The target is a DUF2249 domain-containing protein from Gammaproteobacteria.

Target sequence: MGEVLLDVSALEAPEPLQRAIEAALALREGQYLRMHHRMRPVHLYPWLASEGFASDTRRHGEDCEVFIWRQDDTPAQRAAEAAASALPHWRE

Starting minibinder sequence: SEEEIRMKVRVAYLVLMIEGHAGIAELLEKGADEEEMERLKREEIRRFRRKFAKKKDPKYREFAEEYAKKFRKAFKEEYEELKRERR

Here is the predicted structure of the unmutated complex.
Amino acid sequence: MGEVLLDVSALEAPEPLQRAIEAALALREGQYLRMHHRMRPVHLYPWLASEGFASDTRRHGEDCEVFIWRQDDTPAQRAAEAAASALPHWRE
Amino acid sequence: SEEEIRMKVRVAYLVLMIEGHAGIAELLEKGADEEEMERLKREEIRRFRRKFAKKKDPKYREFAEEYAKKFRKAFKEEYEELKRERR
Repeated sequence: MGEVLLDVSALEAPEPLQRAIEAALALREGQYLRMHHRMRPVHLYPWLASEGFASDTRRHGEDCEVFIWRQDDTPAQRAAEAAASALPHWRE
Repeated sequence: SEEEIRMKVRVAYLVLMIEGHAGIAELLEKGADEEEMERLKREEIRRFRRKFAKKKDPKYREFAEEYAKKFRKAFKEEYEELKRERR
């Protein structure tokens, strides 16, 4: 199983951003990151895109689930999308 | 190891750059003046340095100072760029 879990919902800024970047950079082939966050990490998304990561943000109760994977990693993308499909899309 | 220290400081620097960009954009949107921008820069650098102030290995602070110098230059450049884009 290629899921890496990260729960930053109890952390104060800027710790969630630091932990997300650390975890994303550590992803290996076939792995995706599943991050629990109290809100959409809006400052993270431009960095993810610039560094070759894809993401899918879903709702989990009042919190967010952010799925992150290296965009050219097809097995990771497939696994992340399968896991994300169980959750509703984030509505703004 | 030195490489582990370098990576930890680099990640913190990436966070600093991301937060700096967001802060500049927010202050420009609010019409903040250069004094407020300077305060933002100093606060961001102070917070960044504090992360490594009590580390036992001095290489944390050495790398942090190198990145702080890079951040000061990058902050000025990004502030000017974002200002031009608002025209």

All structures and binding outcomes here were predicted by computer, not measured.

The first variant made the change Met7→Phe in helix 1 of the binder. The starting design had no reliable placement on the target, so Met7 had no assignable partners. Predicted binding was improved, and this variant became the template, the best design so far and the basis for further changes. Phe7 lay against target Glu22 and Leu25, suggesting that its ring anchored the helix by covering the leucine and the nonpolar stem of the glutamate.

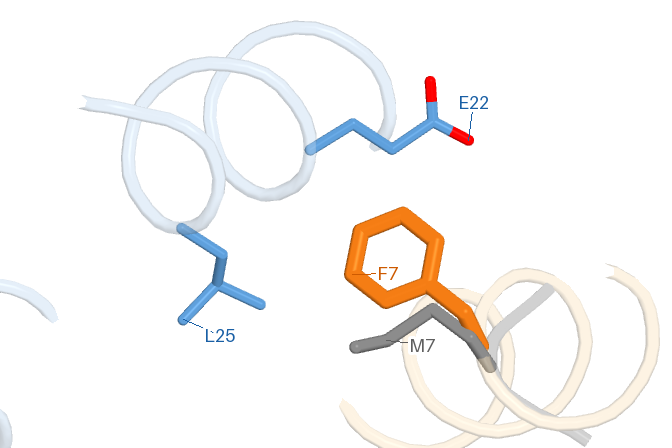
Met7→Phe beside target Glu22 and Leu25, with the old side chain in gray, the new one in orange and target residues in blue. Dashes in these pictures mark polar contacts in a single prediction; the text follows the consensus of the predictions, so the two can differ.

Phe7→Arg replaced that ring on target Glu22 and Leu25 with a flexible, positive side chain. The result was a predicted loss. Arg7 found no lasting partner, and binder Val11 lost contact with target Gln18. A possible charge pair with Glu22 was apparently no substitute for nonpolar packing.

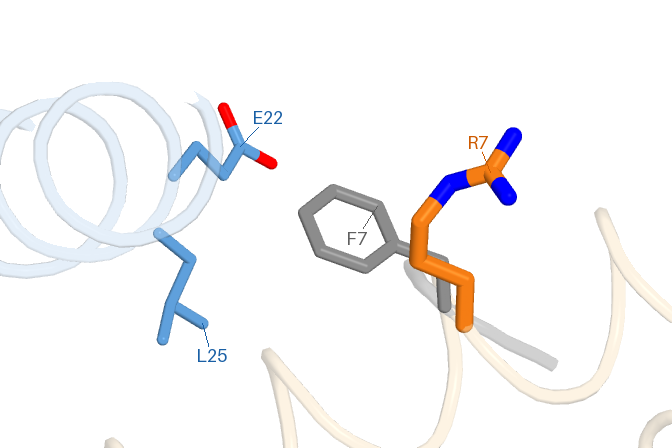
Phe7→Arg with target Glu22 and Leu25.

Val15→Asp put a carboxylate where the binder's valine touched target Leu17 and Gln18. It was predicted to be severely damaging. The binder no longer docked convincingly, probably because burying a charge beside a leucine costs favorable interactions with water.

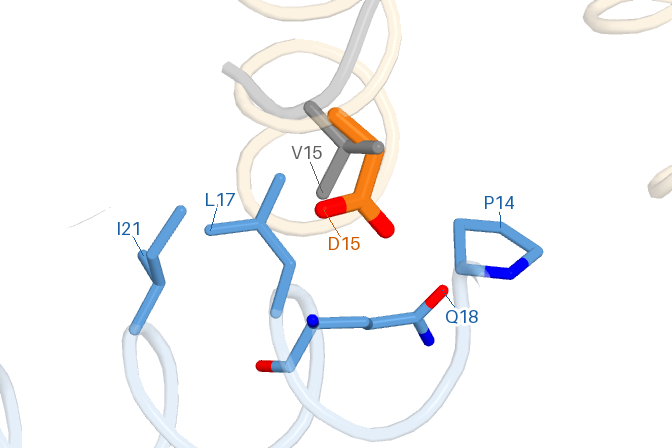
Val15→Asp laid onto the earlier design's pose, with target Pro14, Leu17, Gln18 and Ile21.

Phe7→Asn was paired with Lys51→Gln. Phe7 rested on target Glu22 and Leu25, while Lys51, in binder helix 2, only grazed target Pro14 and Gln18. The pair came out behind in the prediction and had no dependable binding position. Losing the ring was the likelier cause, although the two changes were not separated.

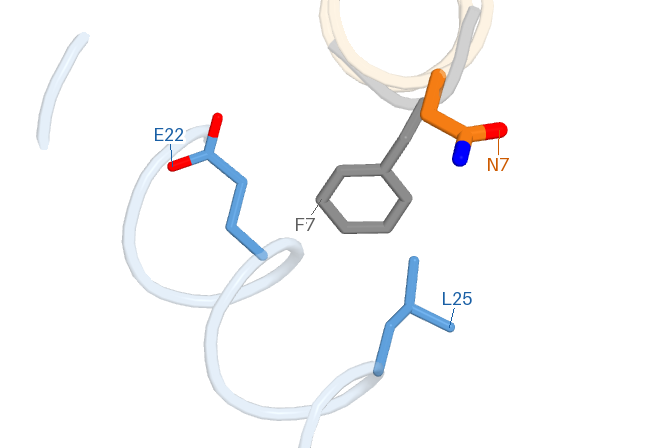
Phe7→Asn near target Glu22 and Leu25.

Leu14→Ala and Ile18→Val together shortened side chains a turn apart on helix 1. Leu14 had touched target Ile21 and Trp47, and Ile18 had touched target Leu17, His43 and Trp47. A large predicted gain followed, and both changes entered the template. The smaller residues kept the same partners, while binder Arg10 gained target Leu25 and binder Val11 left target Gln18 and Ile21. Less bulk may have let the helix settle more comfortably on this largely hydrophobic patch, but neither change could be credited alone.

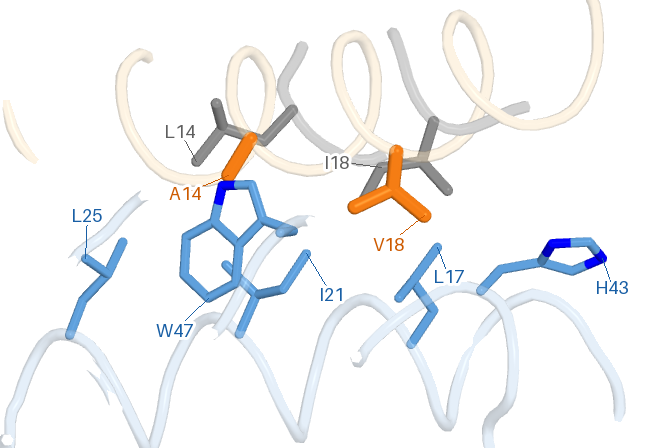
Leu14→Ala and Ile18→Val among target Leu17, Ile21, Leu25, His43 and Trp47.

Val18→Phe introduced an aromatic ring where the new valine met target Leu17, His43 and Trp47. Predicted binding was sharply reduced. No trustworthy arrangement of the complex emerged, which suggested that the space was too small for a ring, however suitable its hydrophobicity.

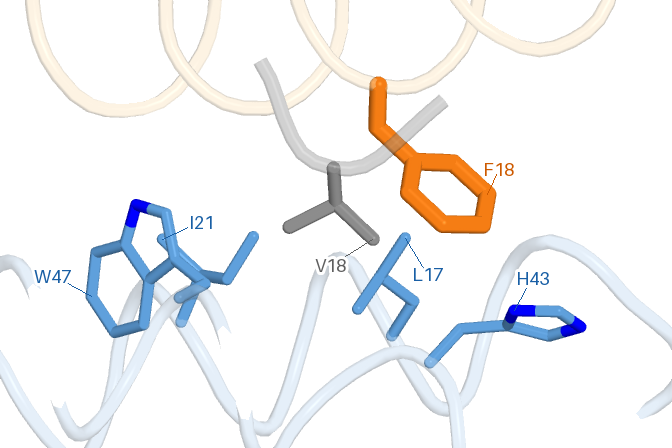
Val18→Phe with target Leu17, Ile21, His43 and Trp47.

Next, Ala14→Tyr enlarged the binder residue facing target Ile21 and Trp47. This was predicted to destabilize the complex. Tyr14 kept those partners and also reached target Leu25 and Glu51, but binder Arg10 lost its hold on Leu25. The ring may have crowded out its neighbor, so touching more of the target did not mean fitting it better.

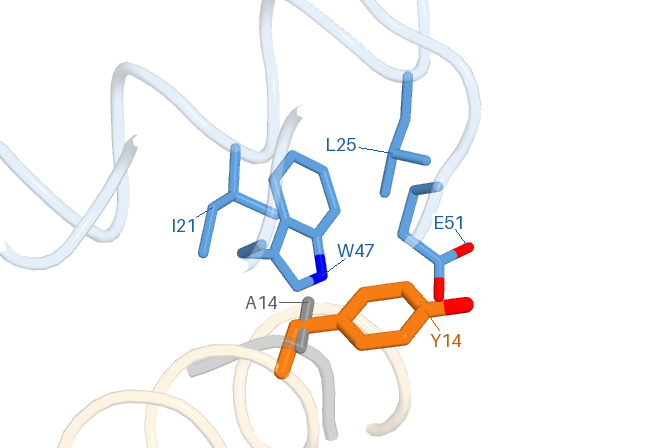
Ala14→Tyr with target Ile21, Leu25, Trp47 and Glu51.

Val18→Tyr placed a hydroxyl-bearing ring at the valine's site against target Leu17, His43 and Trp47. The variant fell far behind in the prediction, and its contacts could not be assigned reliably. As with phenylalanine, excess bulk was the likely problem.

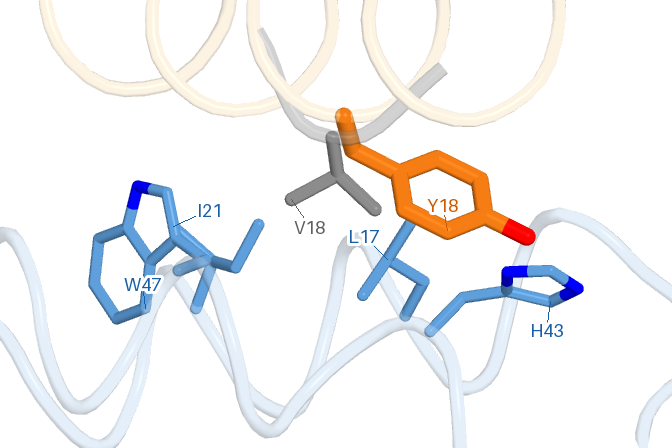
Val18→Tyr beside target Leu17, Ile21, His43 and Trp47.

Ala14→Val and Ala22→Glu altered two binder alanines, the first touching target Ile21 and Trp47 and the second target His43. The predicted loss was large, leaving the binder without a settled position. Branched valine may have crowded position 14, or glutamate may have fitted poorly beside His43; either or both could have been responsible.

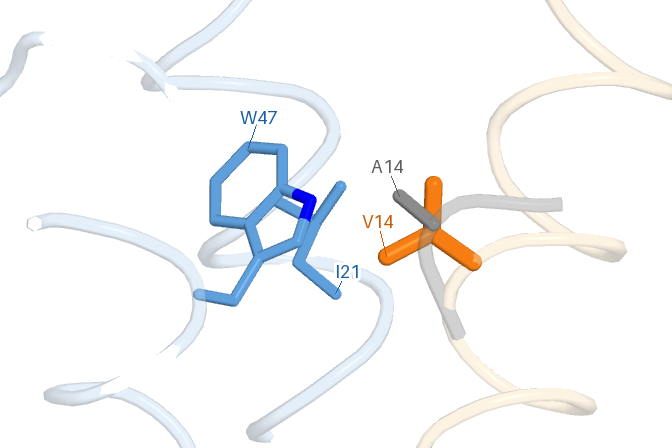
Ala14→Val with target Ile21 and Trp47.

Arg10→Leu came with Val15→Ser. In the template, Arg10 leaned on target Leu25 and Val15 on target Gln18. Together the changes were predicted to be highly damaging, and the docking became uncertain. Serine plausibly offered too little nonpolar surface, while leucine lacked arginine's reach and charge, but their shares were unknown.

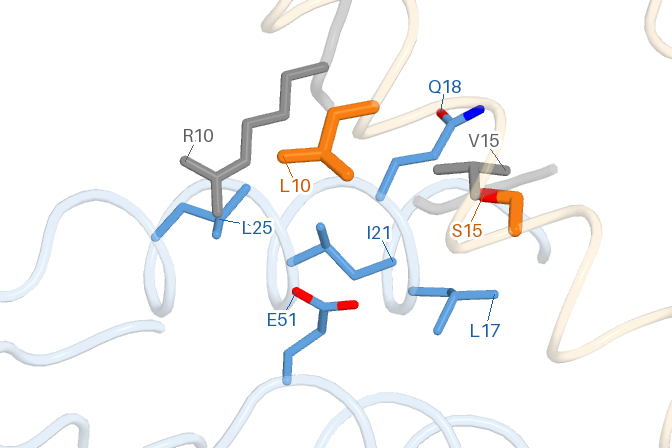
Arg10→Leu and Val15→Ser with target Leu17, Gln18, Ile21, Leu25 and Glu51.

Another pair, Arg10→Ala and Val11→Leu, trimmed the side chain on target Leu25 and lengthened the one on target Glu22. Predicted binding was greatly reduced. With no credible complex to inspect, lost packing at binder position 10 and crowding at position 11 both remained possible.

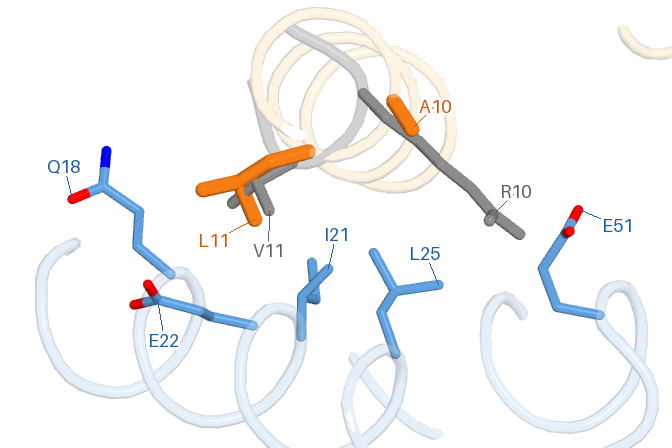
Arg10→Ala and Val11→Leu with target Gln18, Ile21, Glu22, Leu25 and Glu51.

Val11→Asn, made alone, exchanged the valine against target Glu22 for a polar residue of similar size. It was predicted to destabilize the complex strongly, and the binder could not be placed with confidence. Position 11 therefore seemed to need nonpolar surface, even though its partner was a charged residue.

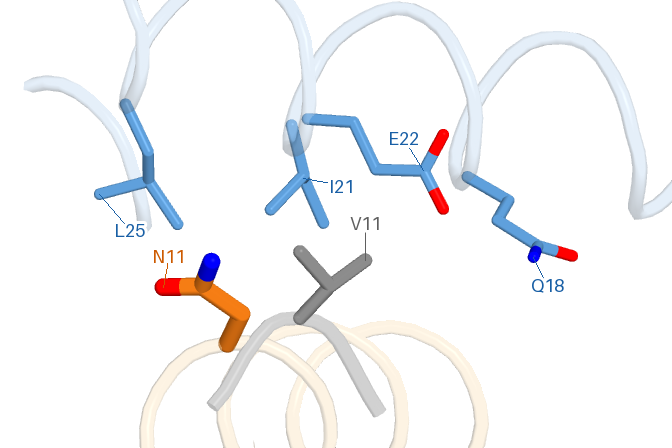
Val11→Asn near target Gln18, Ile21, Glu22 and Leu25.

Phe7→His swapped the ring on target Glu22 and Leu25 for a smaller, more polar one. The variant came out behind in the prediction. His7 made no persistent contact, suggesting that aromatic character was insufficient without phenylalanine's broad hydrophobic face.

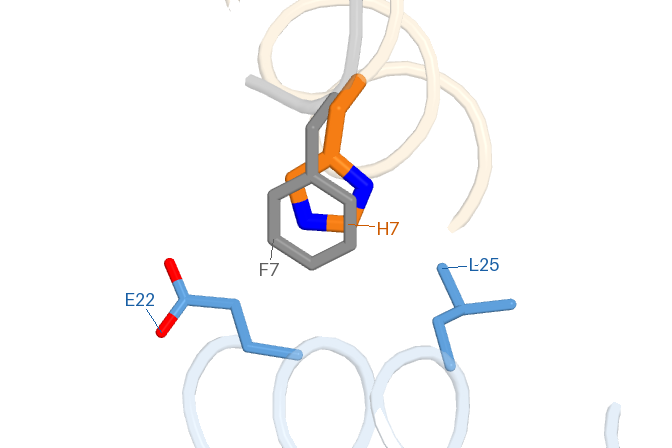
Phe7→His with target Glu22 and Leu25.

Val15→Phe and Ala22→Thr enlarged the binder residues that touched target Gln18 and His43, respectively. A heavy predicted loss resulted. Phe15 spread across target Pro14, Leu17, Gln18 and Ile21, whereas Thr22 only brushed His43. The ring might have propped the helix away from the target, though threonine could also have disturbed the fit.

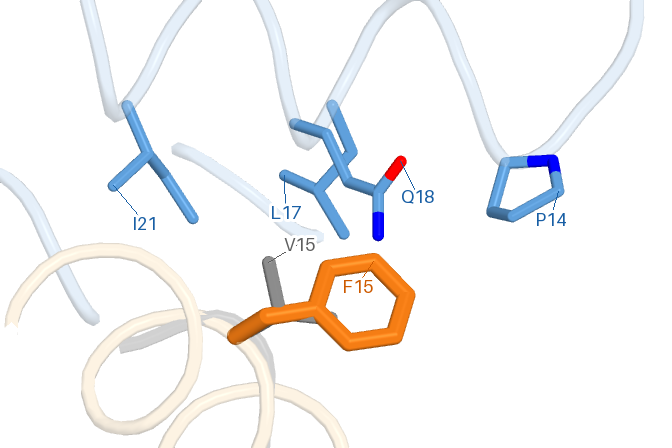
Val15→Phe among target Pro14, Leu17, Gln18 and Ile21.

Val18→Pro changed the residue seated against target Leu17, His43 and Trp47. Predicted binding was drastically reduced, with no well-defined complex. Proline lacks the backbone hydrogen bond donor that a helix needs, so it probably distorted the binding helix.

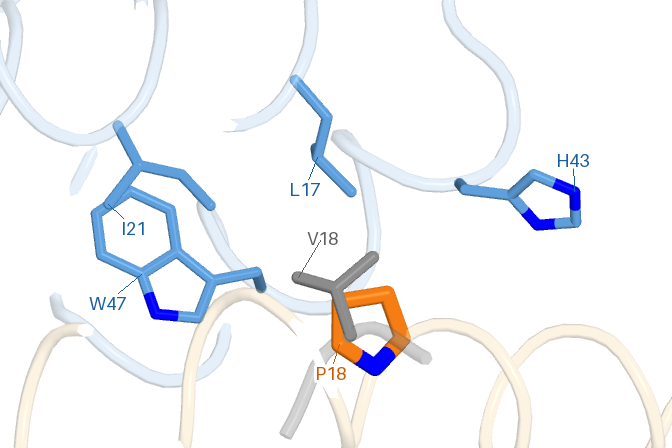
Val18→Pro with target Leu17, Ile21, His43 and Trp47.

His21→Arg put a longer, positive side chain where the binder's histidine touched target Pro46. The change was predicted to be advantageous and was carried into the template. Arg21 still lay against Pro46, so the contacts alone did not explain the gain. Its flexible stem may simply have fitted the proline ring better.

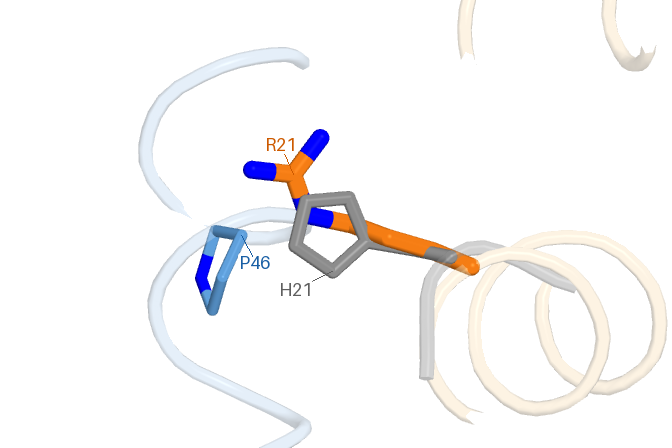
His21→Arg beside target Pro46.

Arg47→Lys exchanged positive residues at a site in binder helix 2 that had no regular contact with the target. Predicted binding was essentially unchanged, and the template kept arginine. Lys47 also stayed out of the interface, which likely explained the indifference.

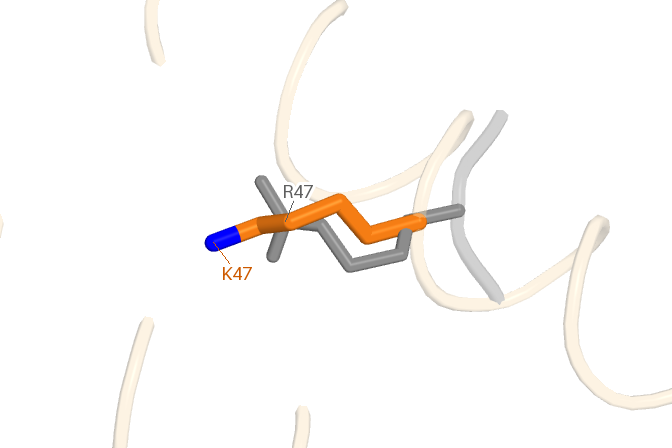
Arg47→Lys, with no target residue close enough to be drawn.

Glu85→Ala removed a charge from binder helix 3, where the glutamate had no stable target partner. It was predicted to be tolerated, but brought no clear benefit and was not kept. Ala85 likewise engaged nothing on the target, presumably lying too far away to matter.

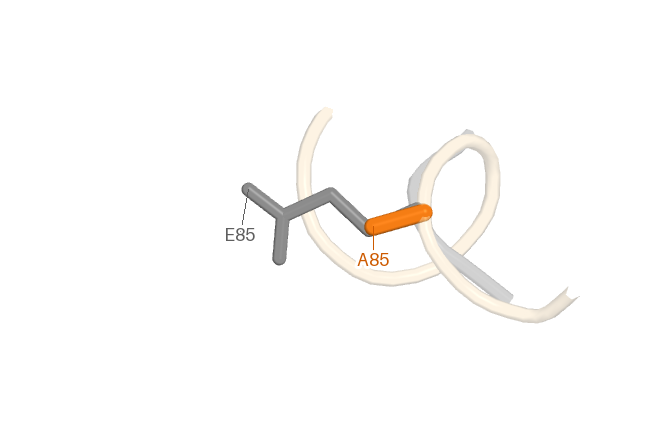
Glu85→Ala, with no target residue near enough to show.

Phe7→His was then made in the template containing Arg21, where Phe7 still covered target Glu22 and Leu25. This time the predicted loss was large. His7 again failed to hold the target, consistent with a need for a hydrophobic ring, although the contacts did not reveal why the penalty had grown.

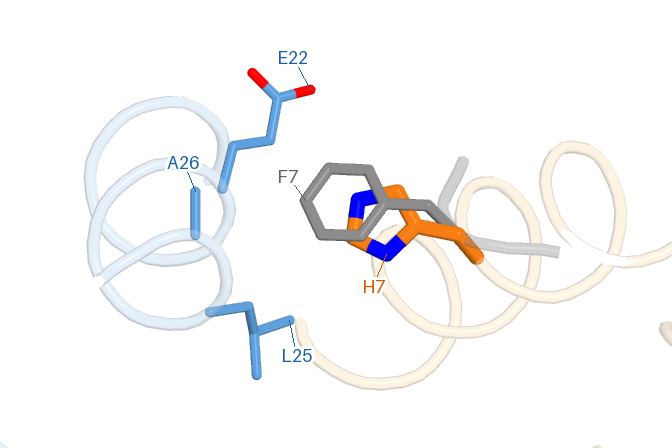
Phe7→His with target Glu22, Leu25 and Ala26.

The best design overall combined Met7→Phe, Leu14→Ala, Ile18→Val and His21→Arg. It came out far ahead of the start in the prediction, with a confidently modelled interface.

Final sequence: SEEEIRFKVRVAYAVLMVEGRAGIAELLEKGADEEEMERLKREEIRRFRRKFAKKKDPKYREFAEEYAKKFRKAFKEEYEELKRERR

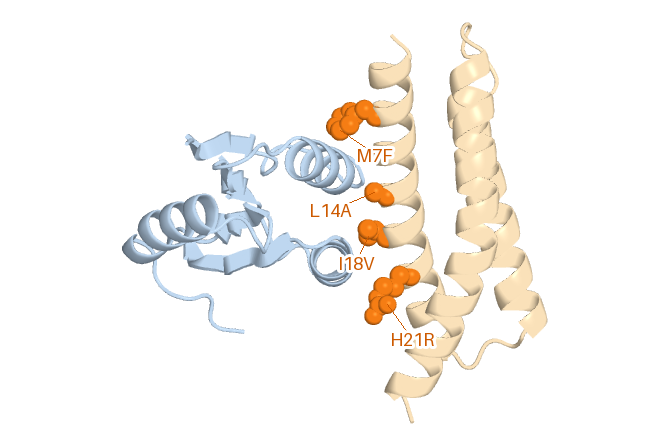
The whole final complex, with the target in pale blue, the binder in pale orange and side chains that differ from the start as orange spheres.

The predictions favored a binder that presented one closely fitting, mostly nonpolar face of helix 1. At one end, position 7 called for a hydrophobic ring, with Phe covering target Glu22 and Leu25. Nearby, binder Val11 supplied nonpolar surface against target Glu22. Binder Arg10 lay on target Leu25 and formed a salt bridge with target Glu51 in the final model, though it was never changed alone.

In the middle of the helix, the predictions favored small nonpolar side chains: Ala14 against target Ile21 and Trp47, Val15 against target Gln18, and Val18 against target Leu17, His43 and Trp47. At the far end, they preferred Arg to His at binder position 21, beside target Pro46. Binder Ala22 sat on target His43, although the case for keeping it small came only from paired changes.

The choices predicted to be worth avoiding were polar or charged residues at binder positions 7, 11 and 15, aromatic rings at 14 and 18 and possibly 15, and proline at 18.